# Antibody Fv substitutions against a Bacteroides toprim domain-containing protein

The binder covers a largely helical surface of a Bacteroides toprim domain-containing protein, where a hydrophobic patch and an exposed loop lie among charged side chains. All structures and outcomes described here are computed, not measured.

Target: MDRRQSSVLVFEGFMDYLSYLALKKGQAVPDCVVLNSVANLPKAVDILRSYGQVCCFLDNDEAGRKAVEDIGRQCEKVIDKAVHYLPHKDLNEFLQERIKSSLADRTKLGQACG

Starting Fv: VH: QVQLQQPGAELVKPGASVKLSCKASGYTFTKYYMNWVKQRPGQGLEWIGNVFPLAGSTNYNEKFKNKATLTVDTSSSTAYMQLSSLTSDDSAFYYCVRQDEKGFAYWGQGTLVTVSA VL: EIVMTQAAPSVPVTPGESVSISCRSSKSLLFLDNIYPLNWFLQRPGQSPQLLIYRASNRFSGVPDRFSGSGSETAFTLRTSRVEAEDVGVYYCMQDAEYPYTFGSGTKLELK

Backbone model:
Amino acid sequence: MDRRQSSVLVFEGFMDYLSYLALKKGQAVPDCVVLNSVANLPKAVDILRSYGQVCCFLDNDEAGRKAVEDIGRQCEKVIDKAVHYLPHKDLNEFLQERIKSSLADRTKLGQACG
Amino acid sequence: QVQLQQPGAELVKPGASVKLSCKASGYTFTKYYMNWVKQRPGQGLEWIGNVFPLAGSTNYNEKFKNKATLTVDTSSSTAYMQLSSLTSDDSAFYYCVRQDEKGFAYWGQGTLVTVSA
Amino acid sequence: EIVMTQAAPSVPVTPGESVSISCRSSKSLLFLDNIYPLNWFLQRPGQSPQLLIYRASNRFSGVPDRFSGSGSETAFTLRTSRVEAEDVGVYYCMQDAEYPYTFGSGTKLELK
């Protein structure tokens, strides 16, 4: 199989990548690229172009939105995932909020049972 | 309270352009995508595109990329869609819709664009 | 682009019946953590679409609890129990998982 039929996930920061892995809970994951700053996008473009689609988990800020546009100009297919963690700036903030909410729900259930 | 205010109607001539407005209130305008949706009377819904106001960045449905231009004015919390080279096929309701992780929850009332000689 | 299919263009109903409306996507809509960006709308005559269900199974604020959504991957269902007269209209599914966002063609719920 060449990479043209597979996906790559692009994360802006290392903590976003760790958040993704935490949500996958050990399940198999696609190839991932961590930019560590959108300024490093030019170094990653050739790798990203080798995939059939690029799924972006970049920040909901000006630089992140412009980086998605830039990837879209240079890669065949781009899927922007950032809308799904609005209004949070990044995936890590979204995960922290989901974990906090889950713990609150378990506390309520425990109080009702106890 | 989230509100998206659109003018009710626009009457325009073939070949002309029109700029539709969507004034937002009740939330932080720059933090959410503003989407635009077309519906011809009695017909289904088509997504035109969106804009992220903080960055001014846009995404277009390929069908509309040469028809619609999406912009924002963050100082007035207003999104705009310009439709160019109007034909009768452009006669429709046009909705603005705010999007977040809860999907397309907040719709404007729509602007009916009528293209008539 | 993801094609959204609503196979039934209309469903005749009697008030008080339970009804289900189906929607299929040509590709999995999974985001993360079993979140599926799949919306259900009701459009009553002369009105804007009204969000009923987001993320496949979550009722939007103010939506009666007789509405529920279920499904995963590529197959989704909207169910309404004990249909009321105000439930008449056209029901649309829509995916906001990837661009371009796409709607189903609609299913009209109409009284017998």

Residues are numbered sequentially along each chain, not by an antibody convention. Binder residues are marked heavy or light, and all others belong to the target. Each trial modifies the reference, the best design so far, which is initially the starting Fv.

## Trial 1: heavy Glu101Asp and light Phe31Ile

Heavy Glu101 in CDR-H3 grazes Val83, His84, Leu86 and Pro87, while light Phe31 in CDR-L1 rests against Phe57, Lys81 and His84. Substituting both is predicted to impair binding severely. The variant cannot be placed reliably on the target; lost aromatic packing may contribute, but the two effects are inseparable.

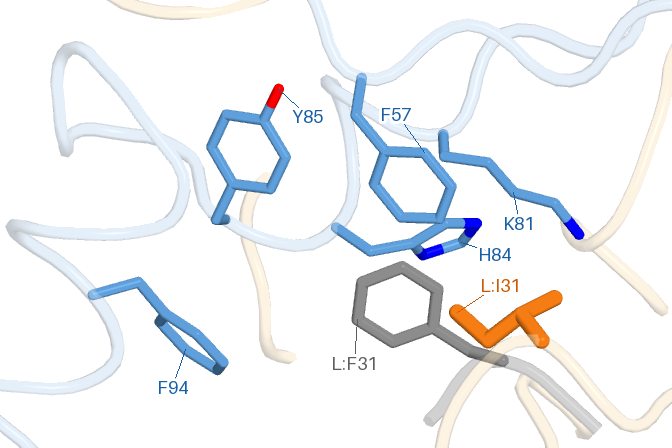
Light Phe31Ile (old side chain gray, new orange) near target Phe57, Lys81 and His84 (blue). Throughout, dashed lines are the polar contacts of just the one model drawn; some don't hold up in repeat predictions, and the text doesn't count them.

## Trial 2: heavy Tyr32Gly and light Phe31Ser

Heavy Tyr32 in CDR-H1 lies against Pro87, and light Phe31 against Phe57, Lys81 and His84. Predicted binding is reduced. Heavy Gly32 only brushes Leu86, and light Ser31 hydrogen-bonds to His84. That bond probably cannot repay the loss of two rings, although their individual costs are unknown.

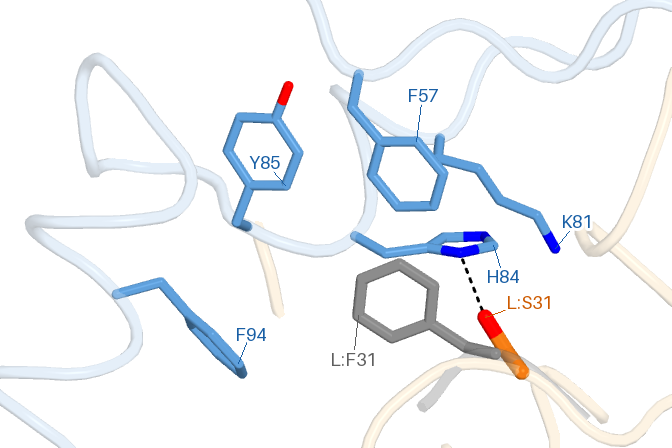
Light Phe31Ser near target Phe57, Lys81 and His84.

## Trial 3: heavy Thr58Gln and heavy Gln99Ile

Heavy Thr58 in CDR-H2 just reaches Glu69, and heavy Gln99 in CDR-H3 contacts Val83. Predicted binding is essentially unchanged, and the reference stays. Neither new residue holds a contact, suggesting that the original ones contribute little.

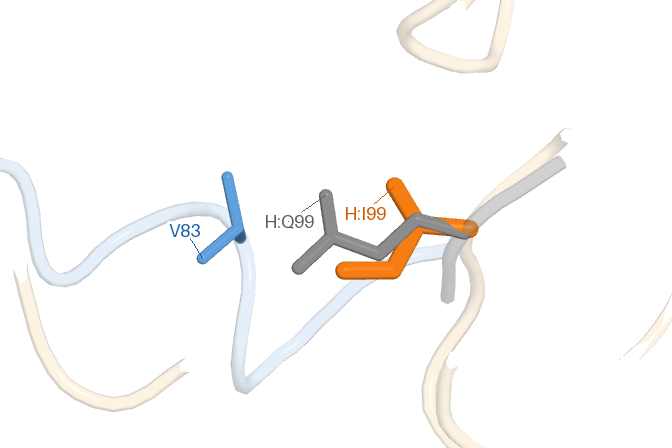
Heavy Gln99Ile with target Val83.

## Trial 4: heavy Tyr33Ser and heavy Ser57Thr

Heavy Tyr33 in CDR-H1 hydrogen-bonds to Arg65 and Asp80 and packs against Val83 and Leu86; heavy Ser57 in CDR-H2 skims Arg65 and Glu69. The pair is predicted to improve binding and enters the reference.

Heavy Ser33 retains only a faint contact with Leu86, but heavy Thr57 settles against Lys66 and Glu69. Heavy Phe52 also gains Val83, and heavy Ala55 gains Lys66. Removing the ring may let CDR-H2 seat more closely while threonine adds packing surface, though neither substitution can be credited alone.

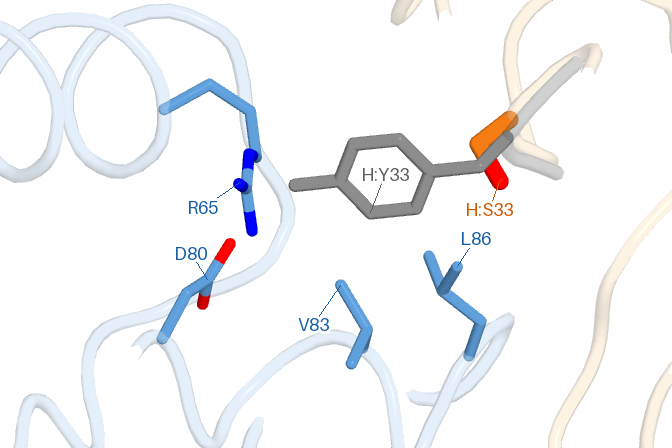
Heavy Tyr33Ser near target Arg65, Asp80, Val83 and Leu86.

## Trial 5: heavy Leu54Trp and light Ile35Val

Heavy Leu54 in CDR-H2 sits against Asp61 and Glu62, and light Ile35 in CDR-L1 against Phe94 and Arg98. Together, the substitutions are predicted to impair binding. Heavy Trp54 spreads across Asn60, Asp61, Arg65 and Leu86 and hydrogen-bonds to the Asp61 backbone, whereas light Val35 loses Phe94 and scarcely reaches Arg98. The larger heavy-chain footprint may be failing to offset lost light-chain packing.

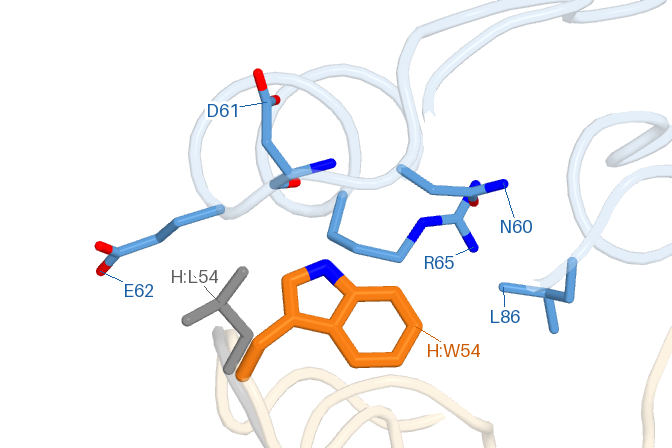
Heavy Leu54Trp near target Asn60, Asp61, Glu62, Arg65 and Leu86.

## Trial 6: heavy Glu101Lys

In the current reference, heavy Glu101 contacts Phe94 and shares a backbone-to-backbone hydrogen bond with Leu86. Reversing its charge improves predicted binding, and the substitution is carried forward.

Heavy Lys101 keeps both interactions, adds packing against Tyr85 and His88, and hydrogen-bonds to His88. Heavy Asp100 also meets Leu86. Lysine probably suits this site because its long aliphatic stem can lie along aromatic rings while its amine donates a hydrogen bond.

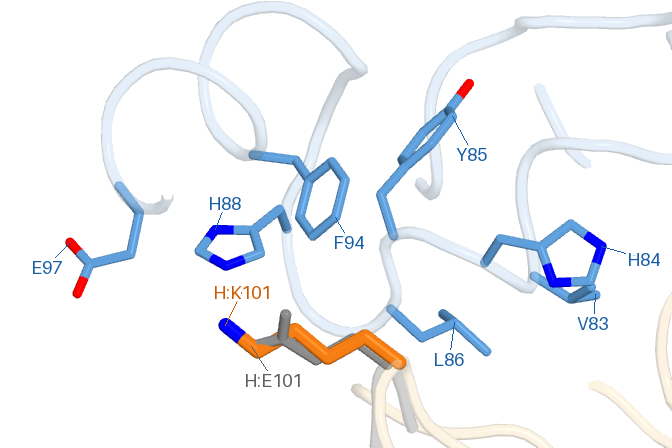
Heavy Glu101Lys near target Tyr85, Leu86, His88, Phe94 and Glu97.

## Trial 7: light Pro37Gln and light Arg55Leu

Light Pro37 in CDR-L1 rests on His84, while light Arg55 in CDR-L2 now has no persistent contact. Predicted binding is reduced. Light Gln37 adds hydrogen bonds to Lys81 and His84, and light Leu55 stays unengaged. However, the salt bridge from light Asp33 to Arg98 disappears, as do the contacts of light Ile35 with Phe94 and light Ala97 with His84. One or both substitutions may displace the light-chain loops.

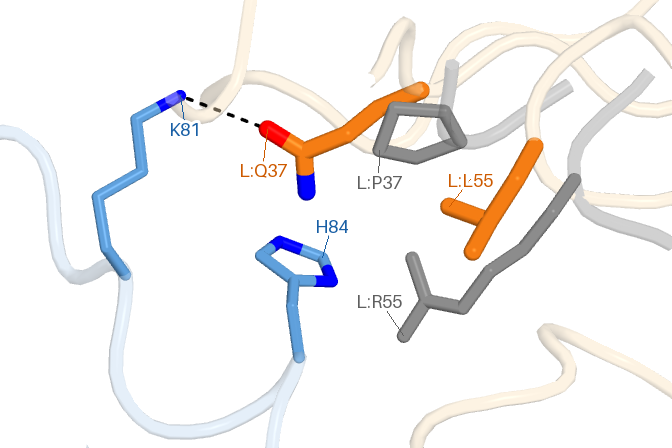
Light Pro37Gln and Arg55Leu with target Lys81 and His84.

## Trial 8: light Asn34Leu

Light Asn34 lies in CDR-L1 without steadily touching the target. Leucine here is predicted to impair binding greatly. It packs against Leu23, and light Asp33 gains a salt bridge to Lys24, but heavy Ala55 loses Arg65 and Lys66, and heavy Thr57 loses Lys66. Asparagine may support a loop shape that positions the whole Fv.

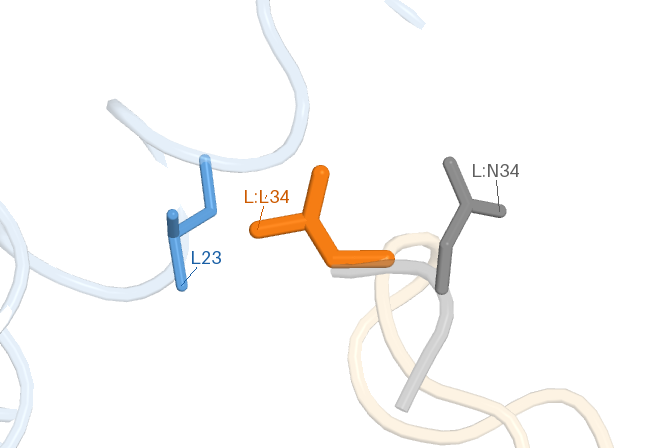
Light Asn34Leu with target Leu23.

## Trial 9: heavy Tyr32Thr and light Tyr101Leu

Heavy Tyr32 covers Pro87, and light Tyr101 in CDR-L3 grazes Val83. Predicted binding is sharply reduced, and no dependable bound arrangement emerges. Aromatic rings stack well on proline, so this result and trial 2 are consistent with a role for heavy Tyr32, though neither isolates it.

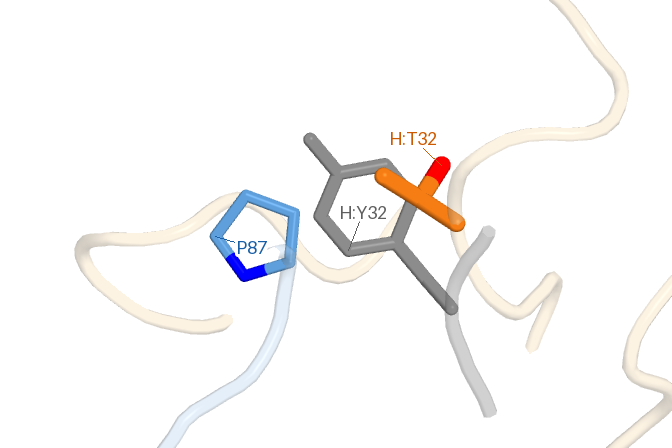
Heavy Tyr32Thr with target Pro87.

## Trial 10: heavy Thr57Lys and heavy Lys101Arg

Heavy Thr57 contacts Lys66 and Glu69; heavy Lys101 engages Tyr85, Leu86, His88 and Phe94. This combination is predicted to impair binding substantially. Heavy Arg101 forms a salt bridge with Glu97 but gives up His88. Heavy Lys57 hardly touches Glu69, and heavy Ala55 separates from Arg65 and Lys66. Repulsion from that basic pair and the loss of His88 are both plausible causes.

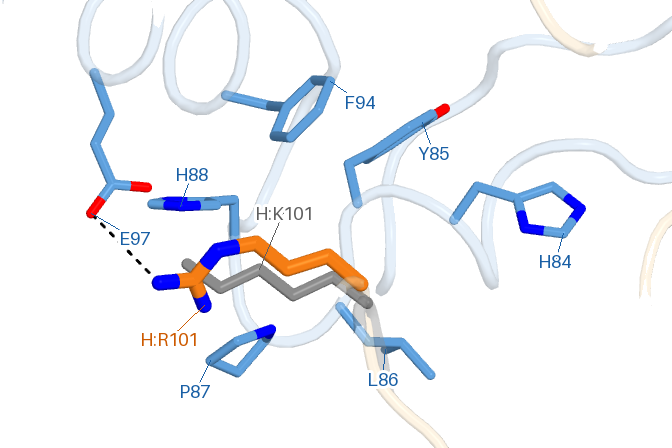
Heavy Lys101Arg near target Tyr85, Leu86, His88, Phe94 and Glu97.

## Trial 11: light Arg55Gly

Light Arg55 makes no lasting contact in the reference. Removing its side chain leaves predicted binding about the same, so the reference is retained. Glycine makes no contact either. The arginine appears dispensable, which suggests that its loss alone does not explain trial 7.

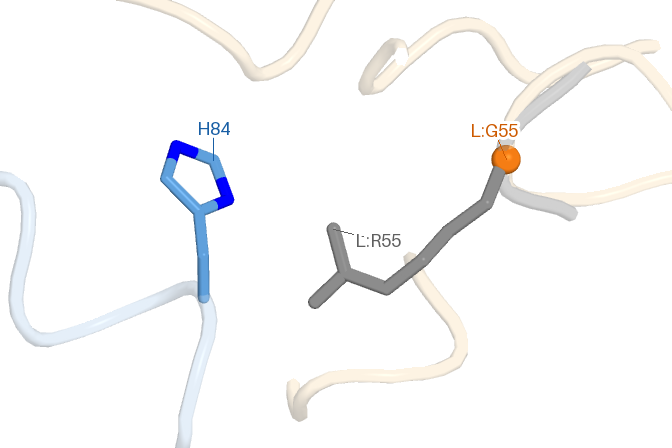
Light Arg55Gly with target His84.

## Trial 12: light Ile35Val

Light Ile35 packs against Phe94 and Arg98. On its own, the substitution is predicted to impair binding. Valine, one carbon shorter, again misses Phe94 and only skims Arg98, so reach probably matters here. This loss could account for trial 5, leaving the effect of heavy Trp54 unresolved.

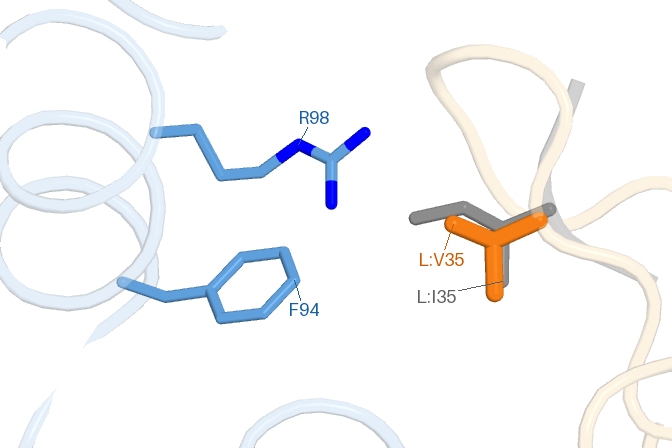
Light Ile35Val with target Phe94 and Arg98.

## Trial 13: light Pro37Asp

Light Pro37 lies against His84. With aspartate, predicted binding is effectively unchanged, and the reference stands. Light Asp37 both packs against and hydrogen-bonds to His84, while the backbone of light Ala97 loses its bond to that residue. The exchange may simply balance out; proline itself does not seem required.

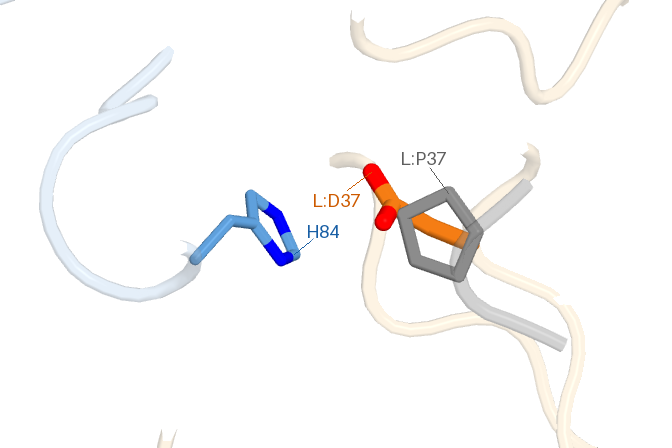
Light Pro37Asp with target His84.

## Trial 14: heavy Leu54Ile

Heavy Leu54 contacts Asp61 and Glu62. Its isomer is predicted to improve binding, and this variant becomes the reference. Heavy Ile54 touches the same residues, so the contacts do not explain the gain. Branching nearer the backbone might steady the loop or refine the fit.

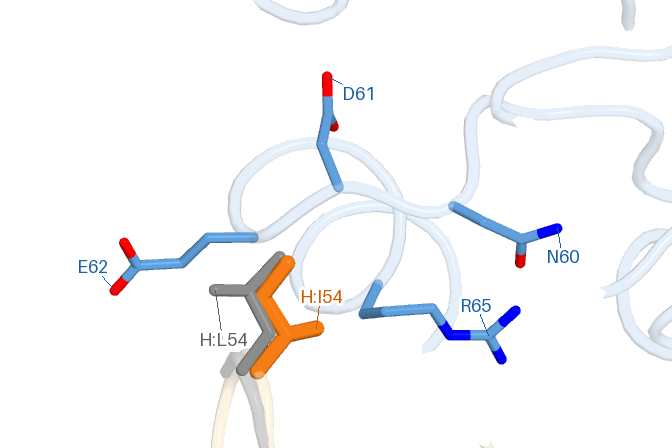
Heavy Leu54Ile near target Asn60, Asp61, Glu62 and Arg65.

## Trial 15: heavy Lys102Ala and light Asp96Ser

Heavy Lys102 in CDR-H3 has no stable contact, while light Asp96 in CDR-L3 hydrogen-bonds through its backbone to His84. Predicted binding is little changed, and neither substitution is kept. Heavy Ala102 remains unengaged, and light Ser96 only brushes Val83 and His84. Light Ala97 also loses its His84 bond, suggesting that these backbone bonds are not decisive.

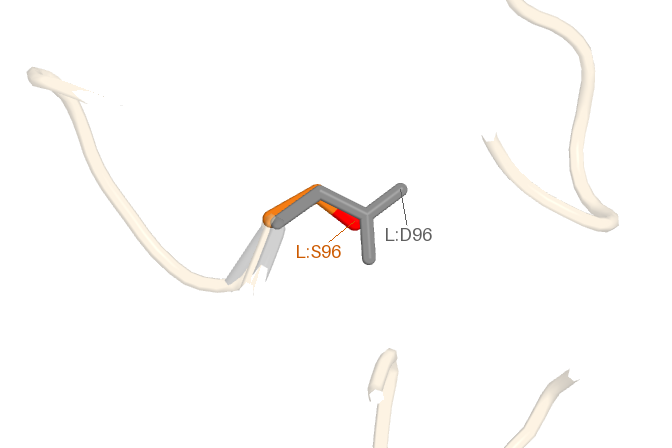
Light Asp96Ser, with no target residue near enough to be drawn.

## Trial 16: light Asn34Leu

Light Asn34, still without a steady contact, is now substituted in the reference carrying heavy Ile54. Predicted binding is again greatly reduced. This time the complex cannot be modelled with confidence, reinforcing the inference that this asparagine has a structural role.

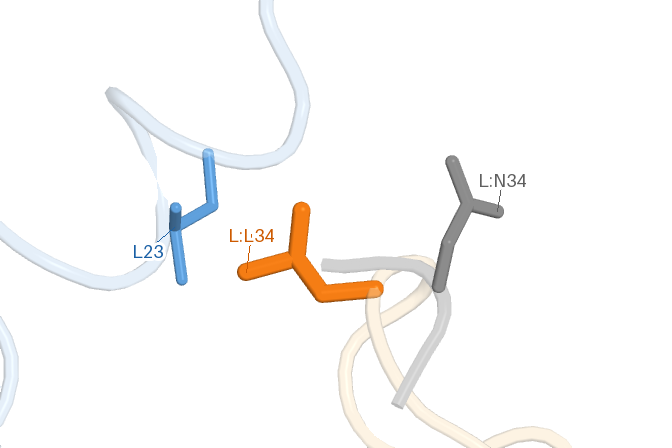
Light Asn34Leu with target Leu23, the variant being superimposed on the earlier design's pose.

## The resulting design

The best design comes from trial 14 and carries heavy Tyr33Ser, Leu54Ile, Ser57Thr and Glu101Lys, with the light chain unaltered. Its interface is confidently modelled, and predicted binding is greatly improved over the start.

Final Fv: VH: QVQLQQPGAELVKPGASVKLSCKASGYTFTKYSMNWVKQRPGQGLEWIGNVFPIAGTTNYNEKFKNKATLTVDTSSSTAYMQLSSLTSDDSAFYYCVRQDKKGFAYWGQGTLVTVSA VL: EIVMTQAAPSVPVTPGESVSISCRSSKSLLFLDNIYPLNWFLQRPGQSPQLLIYRASNRFSGVPDRFSGSGSETAFTLRTSRVEAEDVGVYYCMQDAEYPYTFGSGTKLELK

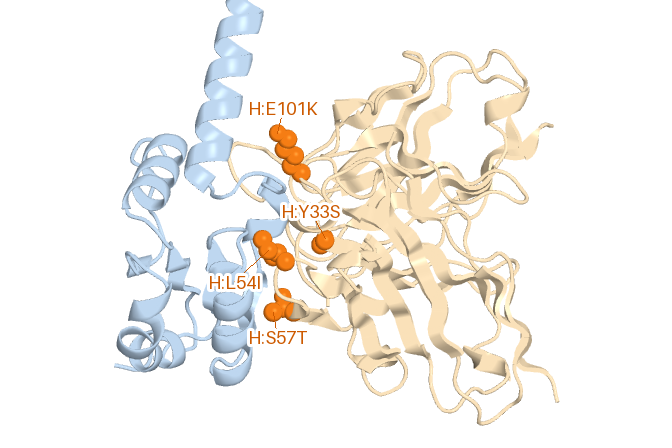
The whole complex, with the target pale blue, the binder pale orange and side chains that differ from the start as orange spheres.

## What the predictions favor for this target

On the light chain, the predictions favor hydrophobic coverage from CDR-L1: an aromatic light Phe31 against Phe57, Lys81 and His84, and light Ile35 long enough to reach Phe94. Light Asn34 is best preserved despite lacking steady contacts. Light Leu32 covers Tyr20, Leu23, Phe57 and Leu91, and light Asp33 and Glu98 pair with Arg98 and Lys77 respectively, although these three positions are untested.

On the heavy chain, they favor lysine at position 101, running along Tyr85 and Phe94 to His88, and isoleucine at position 54 against Asp61 and Glu62. Evidence from paired substitutions also supports a small heavy Ser33 together with a compact, neutral heavy Thr57 beside Lys66 and Glu69, and an aromatic heavy Tyr32 over Pro87.

The changes to avoid are leucine at light position 34, valine at light position 35, removal of the contacting rings at light 31 and heavy 32, and heavy Lys57 combined with heavy Arg101. A new hydrogen bond or salt bridge brings no predicted gain in these trials when established packing is lost with it.